# Side-chain preferences of a nanobody against a LysR substrate-binding domain

The starting design was a 121-residue nanobody (VHH), modelled against a largely loop and helix surface of a LysR substrate-binding domain-containing protein from Gammaproteobacteria. Every structure and binding outcome described here was predicted, and none was measured.

Target sequence: MQPSEHRHVSRPCHCSTANCCFHRHHADCTGTLLAKQRMEEPETPVRLIETTEKDQHQGLKDGRYCLGLFLSMNEPPLARKAFSLWQDELALALPSRSPLLAFAEVPLGEAVPYPLIMWQRGYCSPLGQQIESLLSSAASKLNAVDRVSSFELMAVLVASGYGIRLATKSRISCSRNLDLVMRPLANGSHQVTTYLALPHSPMPATVKRLIQRAQAVANNDSL

Starting design: QVQLVESGGALVQPGGSLRLSCAASGFTVSKSTMRWYRQAPGKEREWVAGIVSDEGVTSYEDSVKGRFTISRDDARNTVYLQMNSLKPEDTAVYYCAKLIVFGPIMAYEYWGQGTQVTVSS

Co-folded model of the target and the binder:
């Protein structure tokens, strides 16, 4: 074993994700990216770490994370170095007997009187805060009956009839819970974009290749 | 006792205007989500417009957006539907409703008796 060969061993690439809005479906673009990485460069393992926006930002600055993924309805500030990757939209997750199922597309103002399940504050930023702001534009007082930090827990609560929630359309549609129904919002779409956040330090070649794979996946989905 | 009494329905020509009123008693309209529905002969009742409690955010069914306006007068405890640019397909019995939400799968609506709107030449 040569000492110089140890210097070329790739470290695990720690990629952080905002801890609330990640797709777990095999066919989602994140899953496609990880499959592509494993096929093309298996010697550089990728570790997904779910964390808060604050920790993601700090870890990209101090090198704990090589890349970040986050969801936002708005373009991030230019100082937050990020690329847009792929698109989704907001939709309602409803229990199977919701009176709101009478709408093919639900007006936001008709949803806000219902009990709402929200993200735990400080989680799923910036998207969680953007969702709360959107709901607050339709009603000054929201009936937020619970706040959780897990999509799976939210899905259980909605399916069990504890409340309704806004989430990305693809996340709701990929749920395997038969008592959970997706409804789009009326009066236009509310786009949600997955962004790839870059580290502040110079990037190793391994990280640059991962970015190129992410961009290739994004271009192949056309959205 | 909750009561809703609609009025203002009439026969009008295409392109005309009409204002429907819904006088409410037994509750405060500004503290409730209020709706207008309509039901054409032989068809299901359909939602037309809504106004949310307190700040009064409004929403409309696509075919009436820009032509109809829901509003309320808190001093008179009354909800209105201003209907402009009326079309023959707007012919229906119009109902005012108060929404009560008990839970995500449990809601109830109090209904008025309805008022007939007929749009024909």
């Amino acid at each position: 074993m040569q000492p110089s060969e140890h210097r070329h061993v790739s470290r695990p690439c720690h990629c952080s994700t905002a801890n609330c809005c990640f797709h777990r479906h095999h066919a989602d673009c994140t899953g496609t990216l990880l499959a592509k990485q494993r096929m093309e460069e298996p010697e550089t393992p990728v570790r997904l770490i779910e964390t808060t926006e604050k920790d993601q930002h700090q870890g990209l600055k101090d090198g704990r994370y090589c890349l970040g993924l986050f969801l936002s309805m708005n373009e991030p500030p230019l100082a937050r170095k990020a690329f847009s990757l792929w698109q989704d939209e907001l939709a309602l997750a409803l229990p199977s007997r919701s009176p709101l199922l009478a709408f093919a597309e639900v007006p936001l103002g008709e949803a806000v009187p219902y009990p709402l399940i929200m993200w735990q504050r400080g989680y799923c930023s910036p998207l969680g805060q953007q969702i709360e702001s959107l709901l607050s534009s339709a009603a000054s007082k929201l009936n937020a009956v619970d706040r959780v930090s897990s999509f799976e827990l939210m899905a259980v609560l909605v399916a069990s009839g504890y409340g309704i929630r806004l989430a990305t359309k693809s996340r709701i549609s990929c749920s395997r819970n038969l008592d959970l129904v997706m409804r789009p919002l009326a009066n236009g779409s509310h786009q949600v974009t997955t962004y790839l956040a870059l580290p502040h330090s110079p990037m190793p070649a391994t990280v640059k290749r991962l970015i190129q794979r992410a961009q290739a996946v994004a271009n192949n989905d056309s959205l | 006792q909750v009561q809703l009494v609609e009025s203002g329905g009439a026969l009008v020509q295409p392109g005309g205007s009409l204002r429907l009123s819904c006088a409410a008693s037994g509750f405060t309209v500004s503290k409730s989500t209020m709706r207008w529905y309509r039901q054409a002969p032989g068809k299901e009742r359909e939602w037309v417009a809504g106004i949310v409690s307190d700040e009064g955010v409004t929403s409309y069914e696509d075919s009436v957006k820009g032509r109809f306006t829901i509003s309320r007068d808190d001093a008179r405890n009354t909800v209105y539907l201003q209907m402009n640019s009326l079309k023959p397909e707007d012919t229906a019995v119009y109902y005012c409703a108060k929404l009560i939400v008990f839970g995500p799968i449990m809601a109830y609506e109090y209904w008025g008796q309805g008022t007939q709107v007929t749009v024909s030449s």

Residues were numbered sequentially along each chain, without an antibody numbering scheme. The binder's R35, in CDR1, formed a salt bridge with target E110, while its framework W47 hydrogen-bonded to the same glutamate and lay against target F103 and P107. CDR2 met target G109 and the stretch from A138 to S140. CDR3 covered a patch that included target P95, R97, Y114 and G161 to G163. Each design carried one swap in the binder and was compared with the parent sequence, meaning the best design up to that point.

## 1. E55S

In CDR2, E55 lay against target A139 and S140 and hydrogen-bonded to the latter. Carrying E55S, the binder was predicted to bind far better than the starting design, and it became the parent sequence.

S55 still touched target A139, made a backbone hydrogen bond with target S140, and added a hydrogen bond to the backbone of target A138. A short hydroxyl side chain probably suited this close approach to the main chain better than a long, charged one that is costly to desolvate.

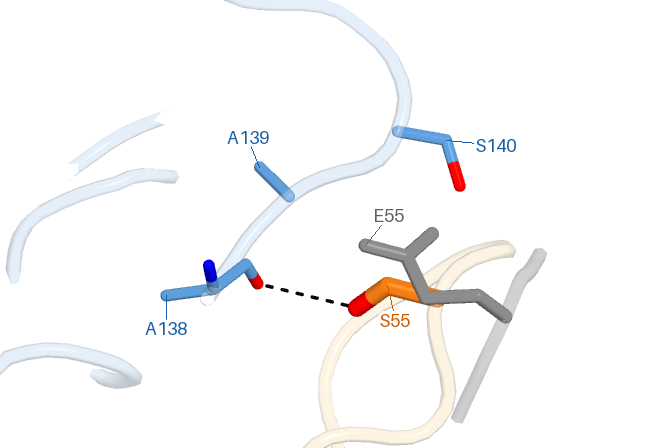
E55S is shown beside target A138, A139 and S140, with the old side chain gray, the new one orange and target residues blue. Here and below, any dashes link polar atoms that lie close in one sampled model; the text goes by what most predictions agree on, which may be fewer bonds.

## 2. P104A

P104, in CDR3, contacted target P115, G161, Y162 and G163. When P104A was evaluated for its effect on binding, the prediction was favorable, and the swap was carried forward alongside E55S.

A104 touched only target G161 and G163, so added contact did not explain the gain. Removing the proline ring may have let the loop settle more comfortably against these glycines.

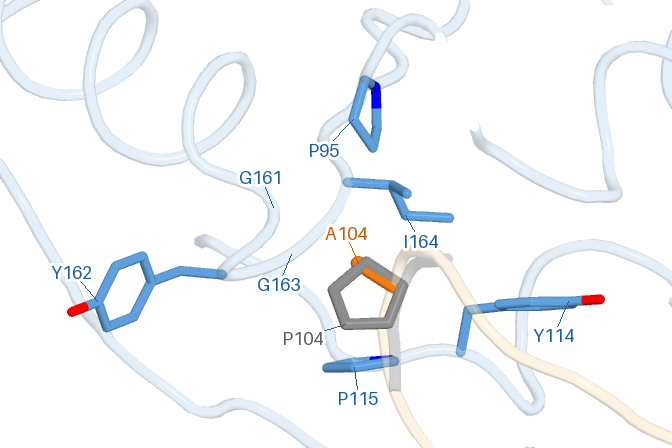
P104A is shown with the surrounding target residues, including P115, G161, Y162 and G163.

## 3. S53P

S53, in CDR2, had no steady contact with the target. The S53P design seemed, in the model, to bind less strongly than the parent sequence, and it was set aside.

Proline made no steady contact either, but its neighbors were disturbed. Binder V52 lost target V112, and binder S55 lost both its packing with target A139 and its backbone hydrogen bond to target S140. The restricted backbone of proline probably reshaped the loop that presented them.

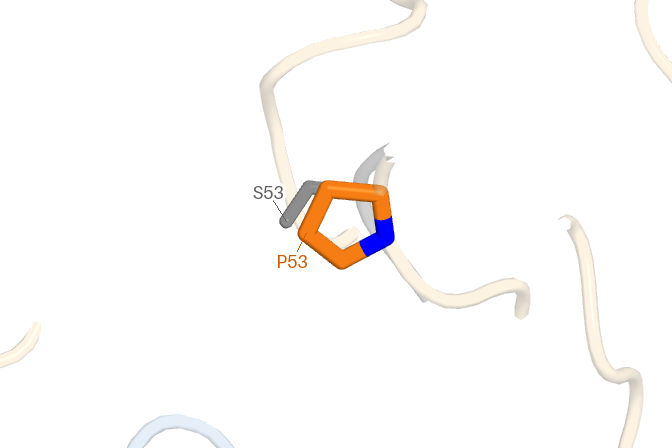
S53P is shown alone, with no target residue near enough to draw.

## 4. I105F

I105, in CDR3, rested on target P95 and R97. For the I105F design, the computed interface was weaker than that of the parent sequence, so isoleucine stayed.

F105 kept those partners and reached target S160 and G161, while binder A104 gained target P95. However, binder R35 no longer packed against target E110. The larger ring may have shifted the nanobody, gaining local contact at the expense of a more valuable one elsewhere.

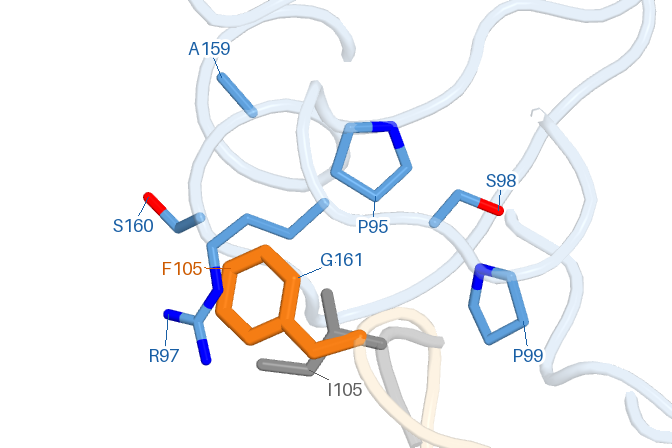
I105F is shown among target residues including P95, R97, S160 and G161.

## 5. G50E

G50, in CDR2, only grazed target E110. With G50E, predicted affinity fell far below that of the parent sequence, and the swap was dropped.

The design could not be placed reliably on the target, leaving no new contacts to interpret. Glutamate would plausibly have crowded this position while bringing a negative charge close to target E110.

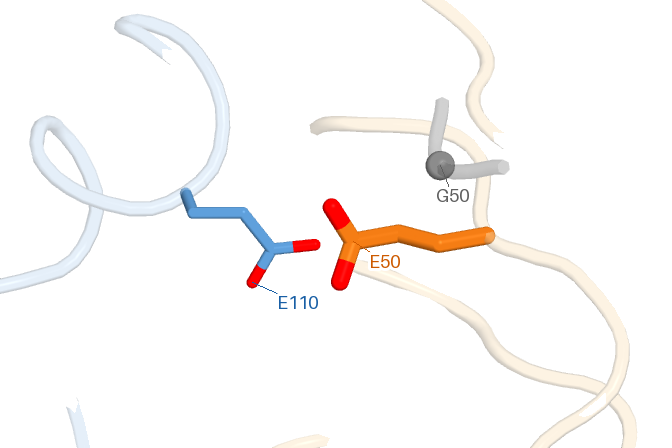
G50E is shown next to target E110.

## 6. S59K

S59, also in CDR2, made marginal contact with target P107 and E110. The modelled interaction suffered greatly with S59K, and the parent sequence was retained.

No dependable binding arrangement emerged. Although a lysine near a glutamate might appear attractive, its long side chain may have intruded where binder R35 and W47 already engaged target E110.

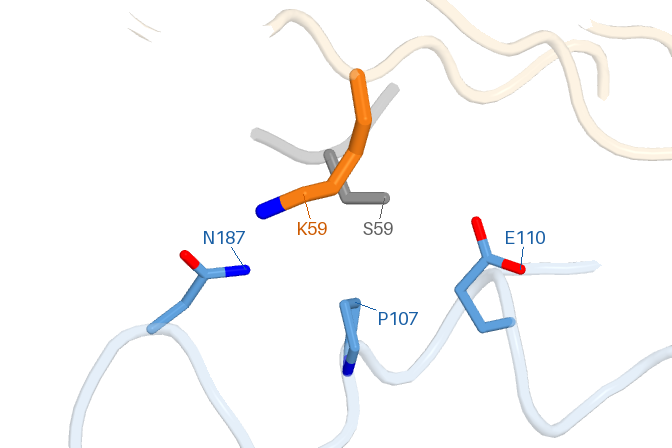
S59K is shown with target P107, E110 and N187.

## 7. A104Q

A104, introduced earlier into CDR3, sat against target G161 and G163. Carrying A104Q, the binder was predicted to be severely impaired relative to the parent sequence, and alanine was kept.

The position of this design on the target was uncertain. Since alanine outperformed both proline and glutamine, the simplest inference was that the site had room for a small side chain and little tolerance for a long polar one.

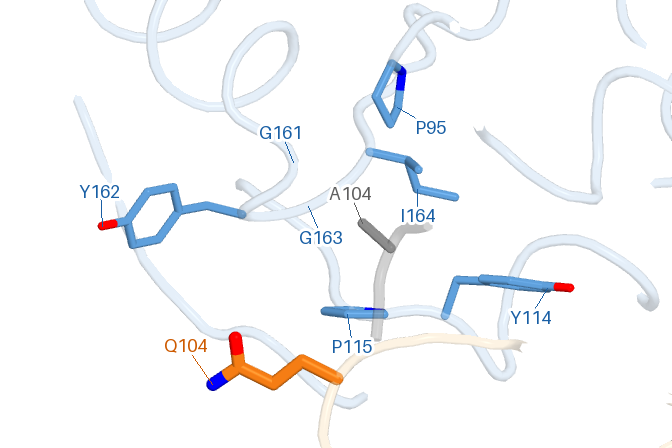
A104Q is laid onto the parent's pose, near target residues including P115, G161, Y162 and G163.

## 8. V52W

In the parent sequence, V52 of CDR2 contacted target G109 and V112. V52W was assessed for its effect on binding, and the computed verdict was strongly unfavorable, so valine remained.

The prediction gave no trustworthy complex. Valine had fitted closely against a helical part of the target, and the much larger indole probably could not occupy that space without pushing the proteins apart.

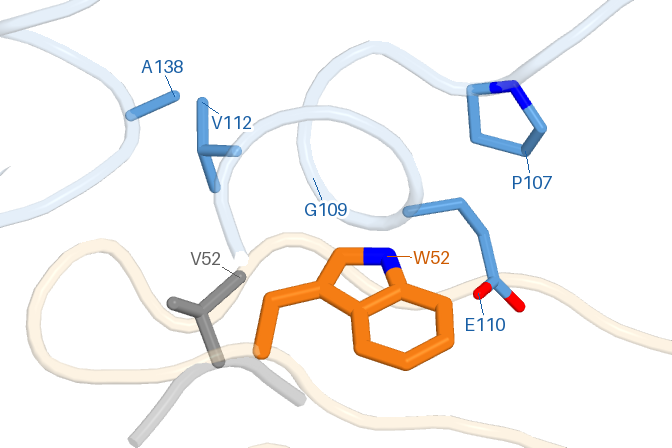
V52W is shown with target P107, G109, E110, V112 and A138.

## 9. I105V

I105V shortened the CDR3 isoleucine that lay against target P95 and R97. This design appeared, by prediction, to bind about as strongly as the parent sequence, which it did not replace.

V105 retained both partners, suggesting that the extra carbon of isoleucine contributed little. Taken with the phenylalanine result, this pointed to a preference for a modest, branched aliphatic side chain.

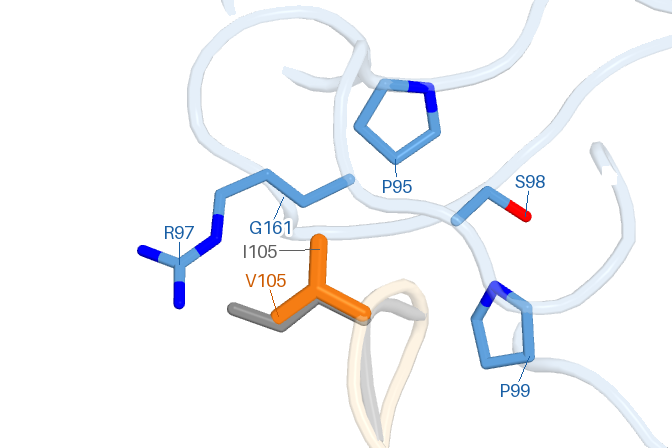
I105V is shown beside target P95, R97, S98, P99 and G161.

## 10. L99Y

L99, in CDR3, leaned on target P113. For the L99Y design, the interface was expected to bind far worse than that of the parent sequence, and leucine was retained.

Y99 formed a hydrogen bond to target Y114 but gave up the packing with target P113. Binder T33 also lost that proline, and binder A107 lost target Y114. Binder D62 moved away from the like-charged target E105, but apparently neither this relief nor the new bond compensated for the disrupted packing.

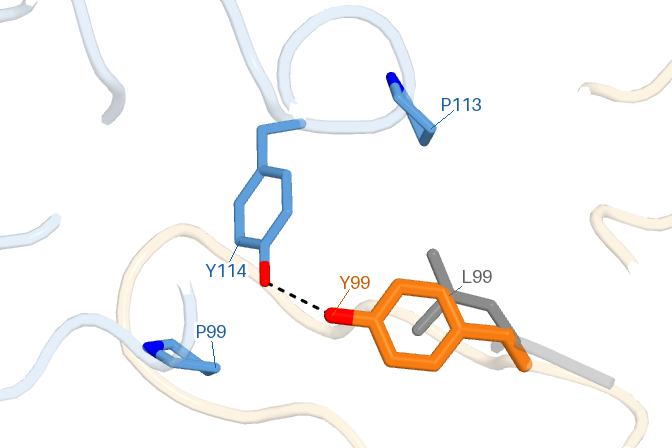
L99Y is shown with target P99, P113 and Y114.

## 11. R35L

R35, in CDR1, both packed against target E110 and formed a salt bridge with it. Computed affinity dropped sharply with R35L, leaving the parent sequence in place.

The model did not settle on a convincing orientation. Leucine lacked the reach and positive charge of arginine, and probably left target E110 without a countercharge in the interface.

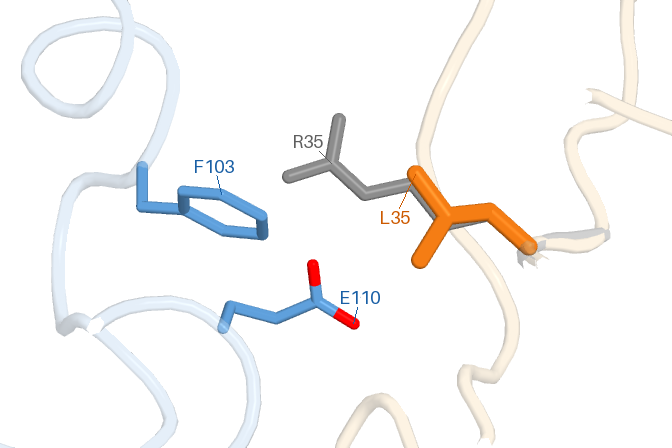
R35L is superimposed on the parent's pose, beside target F103 and E110.

## 12. V101M

V101, in CDR3, nestled against target P113 and Y114. The predicted interaction between the target and the V101M design was much weaker than for the parent sequence, and the swap was not kept.

No contacts could be assigned with confidence. Methionine preserved hydrophobic character, so shape was the likelier cause: a long, flexible chain may have fitted poorly where compact valine had sat.

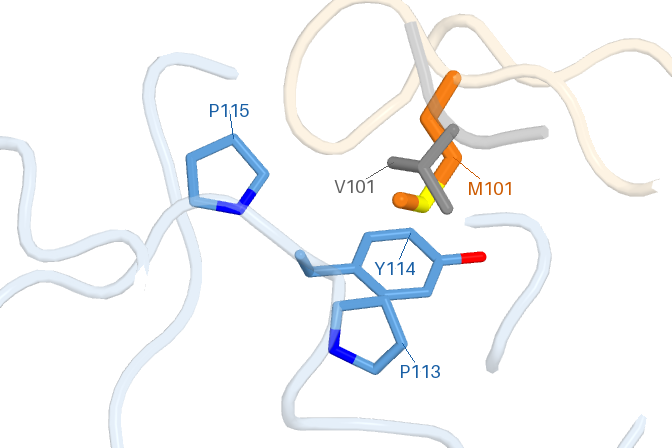
V101M is shown against target P113, Y114 and P115.

## 13. V57F

V57, in CDR2, touched target A138. Carrying V57F, the binder improved on the parent sequence in predicted binding, and the swap was carried forward.

F57 kept target A138 and extended to target G109 and S137. The ring probably bridged neighboring helical surfaces that valine was too short to span.

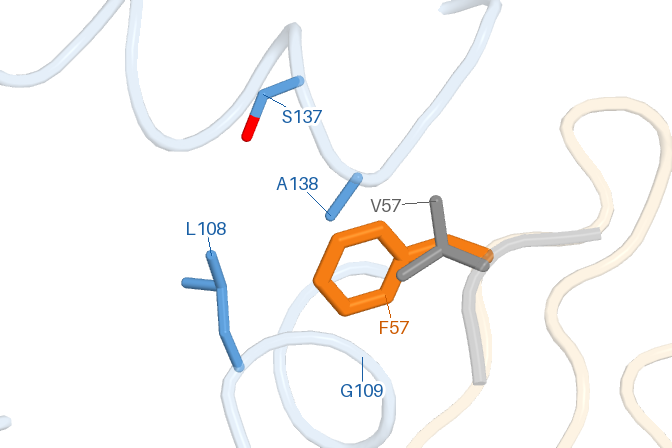
V57F is shown with target L108, G109, S137 and A138.

## 14. F57Y

The new F57 of CDR2 lay across target G109, S137 and A138. F57Y was evaluated against the parent sequence, and its predicted effect on binding was about neutral, so phenylalanine stayed.

Y57 contacted the same residues. The aromatic ring therefore seemed to supply the benefit at this position, with the hydroxyl making little difference.

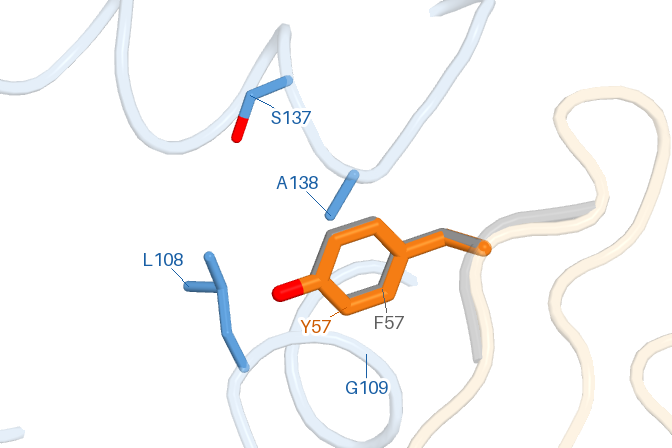
F57Y is shown beside target L108, G109, S137 and A138.

## 15. I100V

I100, in CDR3, made no persistent contact with the target. In the model, the I100V design seemed to bind about as strongly as the parent sequence, which was left unchanged.

V100 likewise had no steady partner. A conservative swap in a side chain that did not engage the target probably left the loop much as it was.

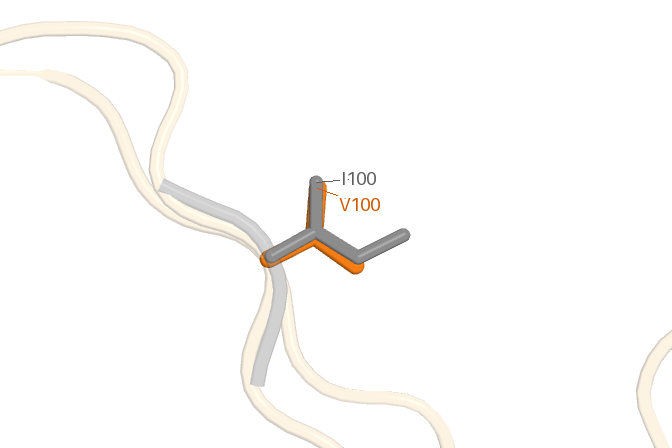
I100V is shown with no target residue close enough to be drawn.

## The final design and the target's preferences

The best design overall carried E55S+V57F+P104A. It was predicted to bind far better than the starting design, and its interface was modelled with confidence.

Final design: QVQLVESGGALVQPGGSLRLSCAASGFTVSKSTMRWYRQAPGKEREWVAGIVSDSGFTSYEDSVKGRFTISRDDARNTVYLQMNSLKPEDTAVYYCAKLIVFGAIMAYEYWGQGTQVTVSS

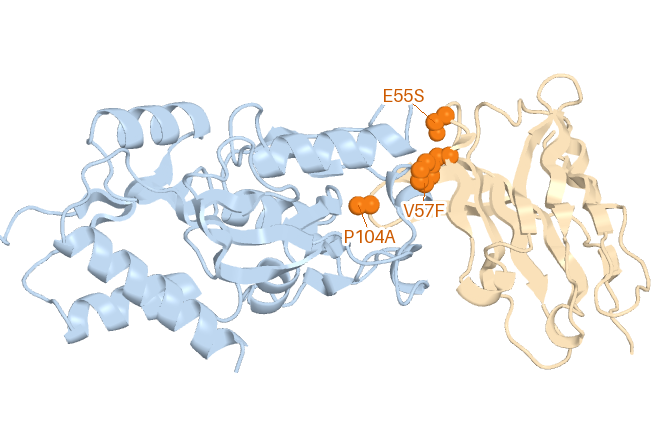
The whole final complex is shown with the target pale blue, the binder pale orange and the side chains that differ from the start as orange spheres.

The predictions favored a binder that met target E110 with arginine at position 35, accompanied by W47, which was never varied. In CDR2, they favored a short hydrogen-bonding residue at 55 for the backbone around target A138, an aromatic ring at 57 across target G109, S137 and A138, and compact valine at 52. In CDR3, they favored alanine at 104 against the target's glycines, isoleucine or valine at 105, and aliphatic L99 and V101 against the target's P113 and Y114 loop.

The predictions disfavored removing the binder's charge at 35, placing long charged residues at 50 or 59, putting proline at 53, and introducing the larger side chains tried at 52, 99, 101, 104 and 105. Added bulk helped only at binder position 57; elsewhere, modelled binding appeared to depend more on a close fit than on reaching additional target residues.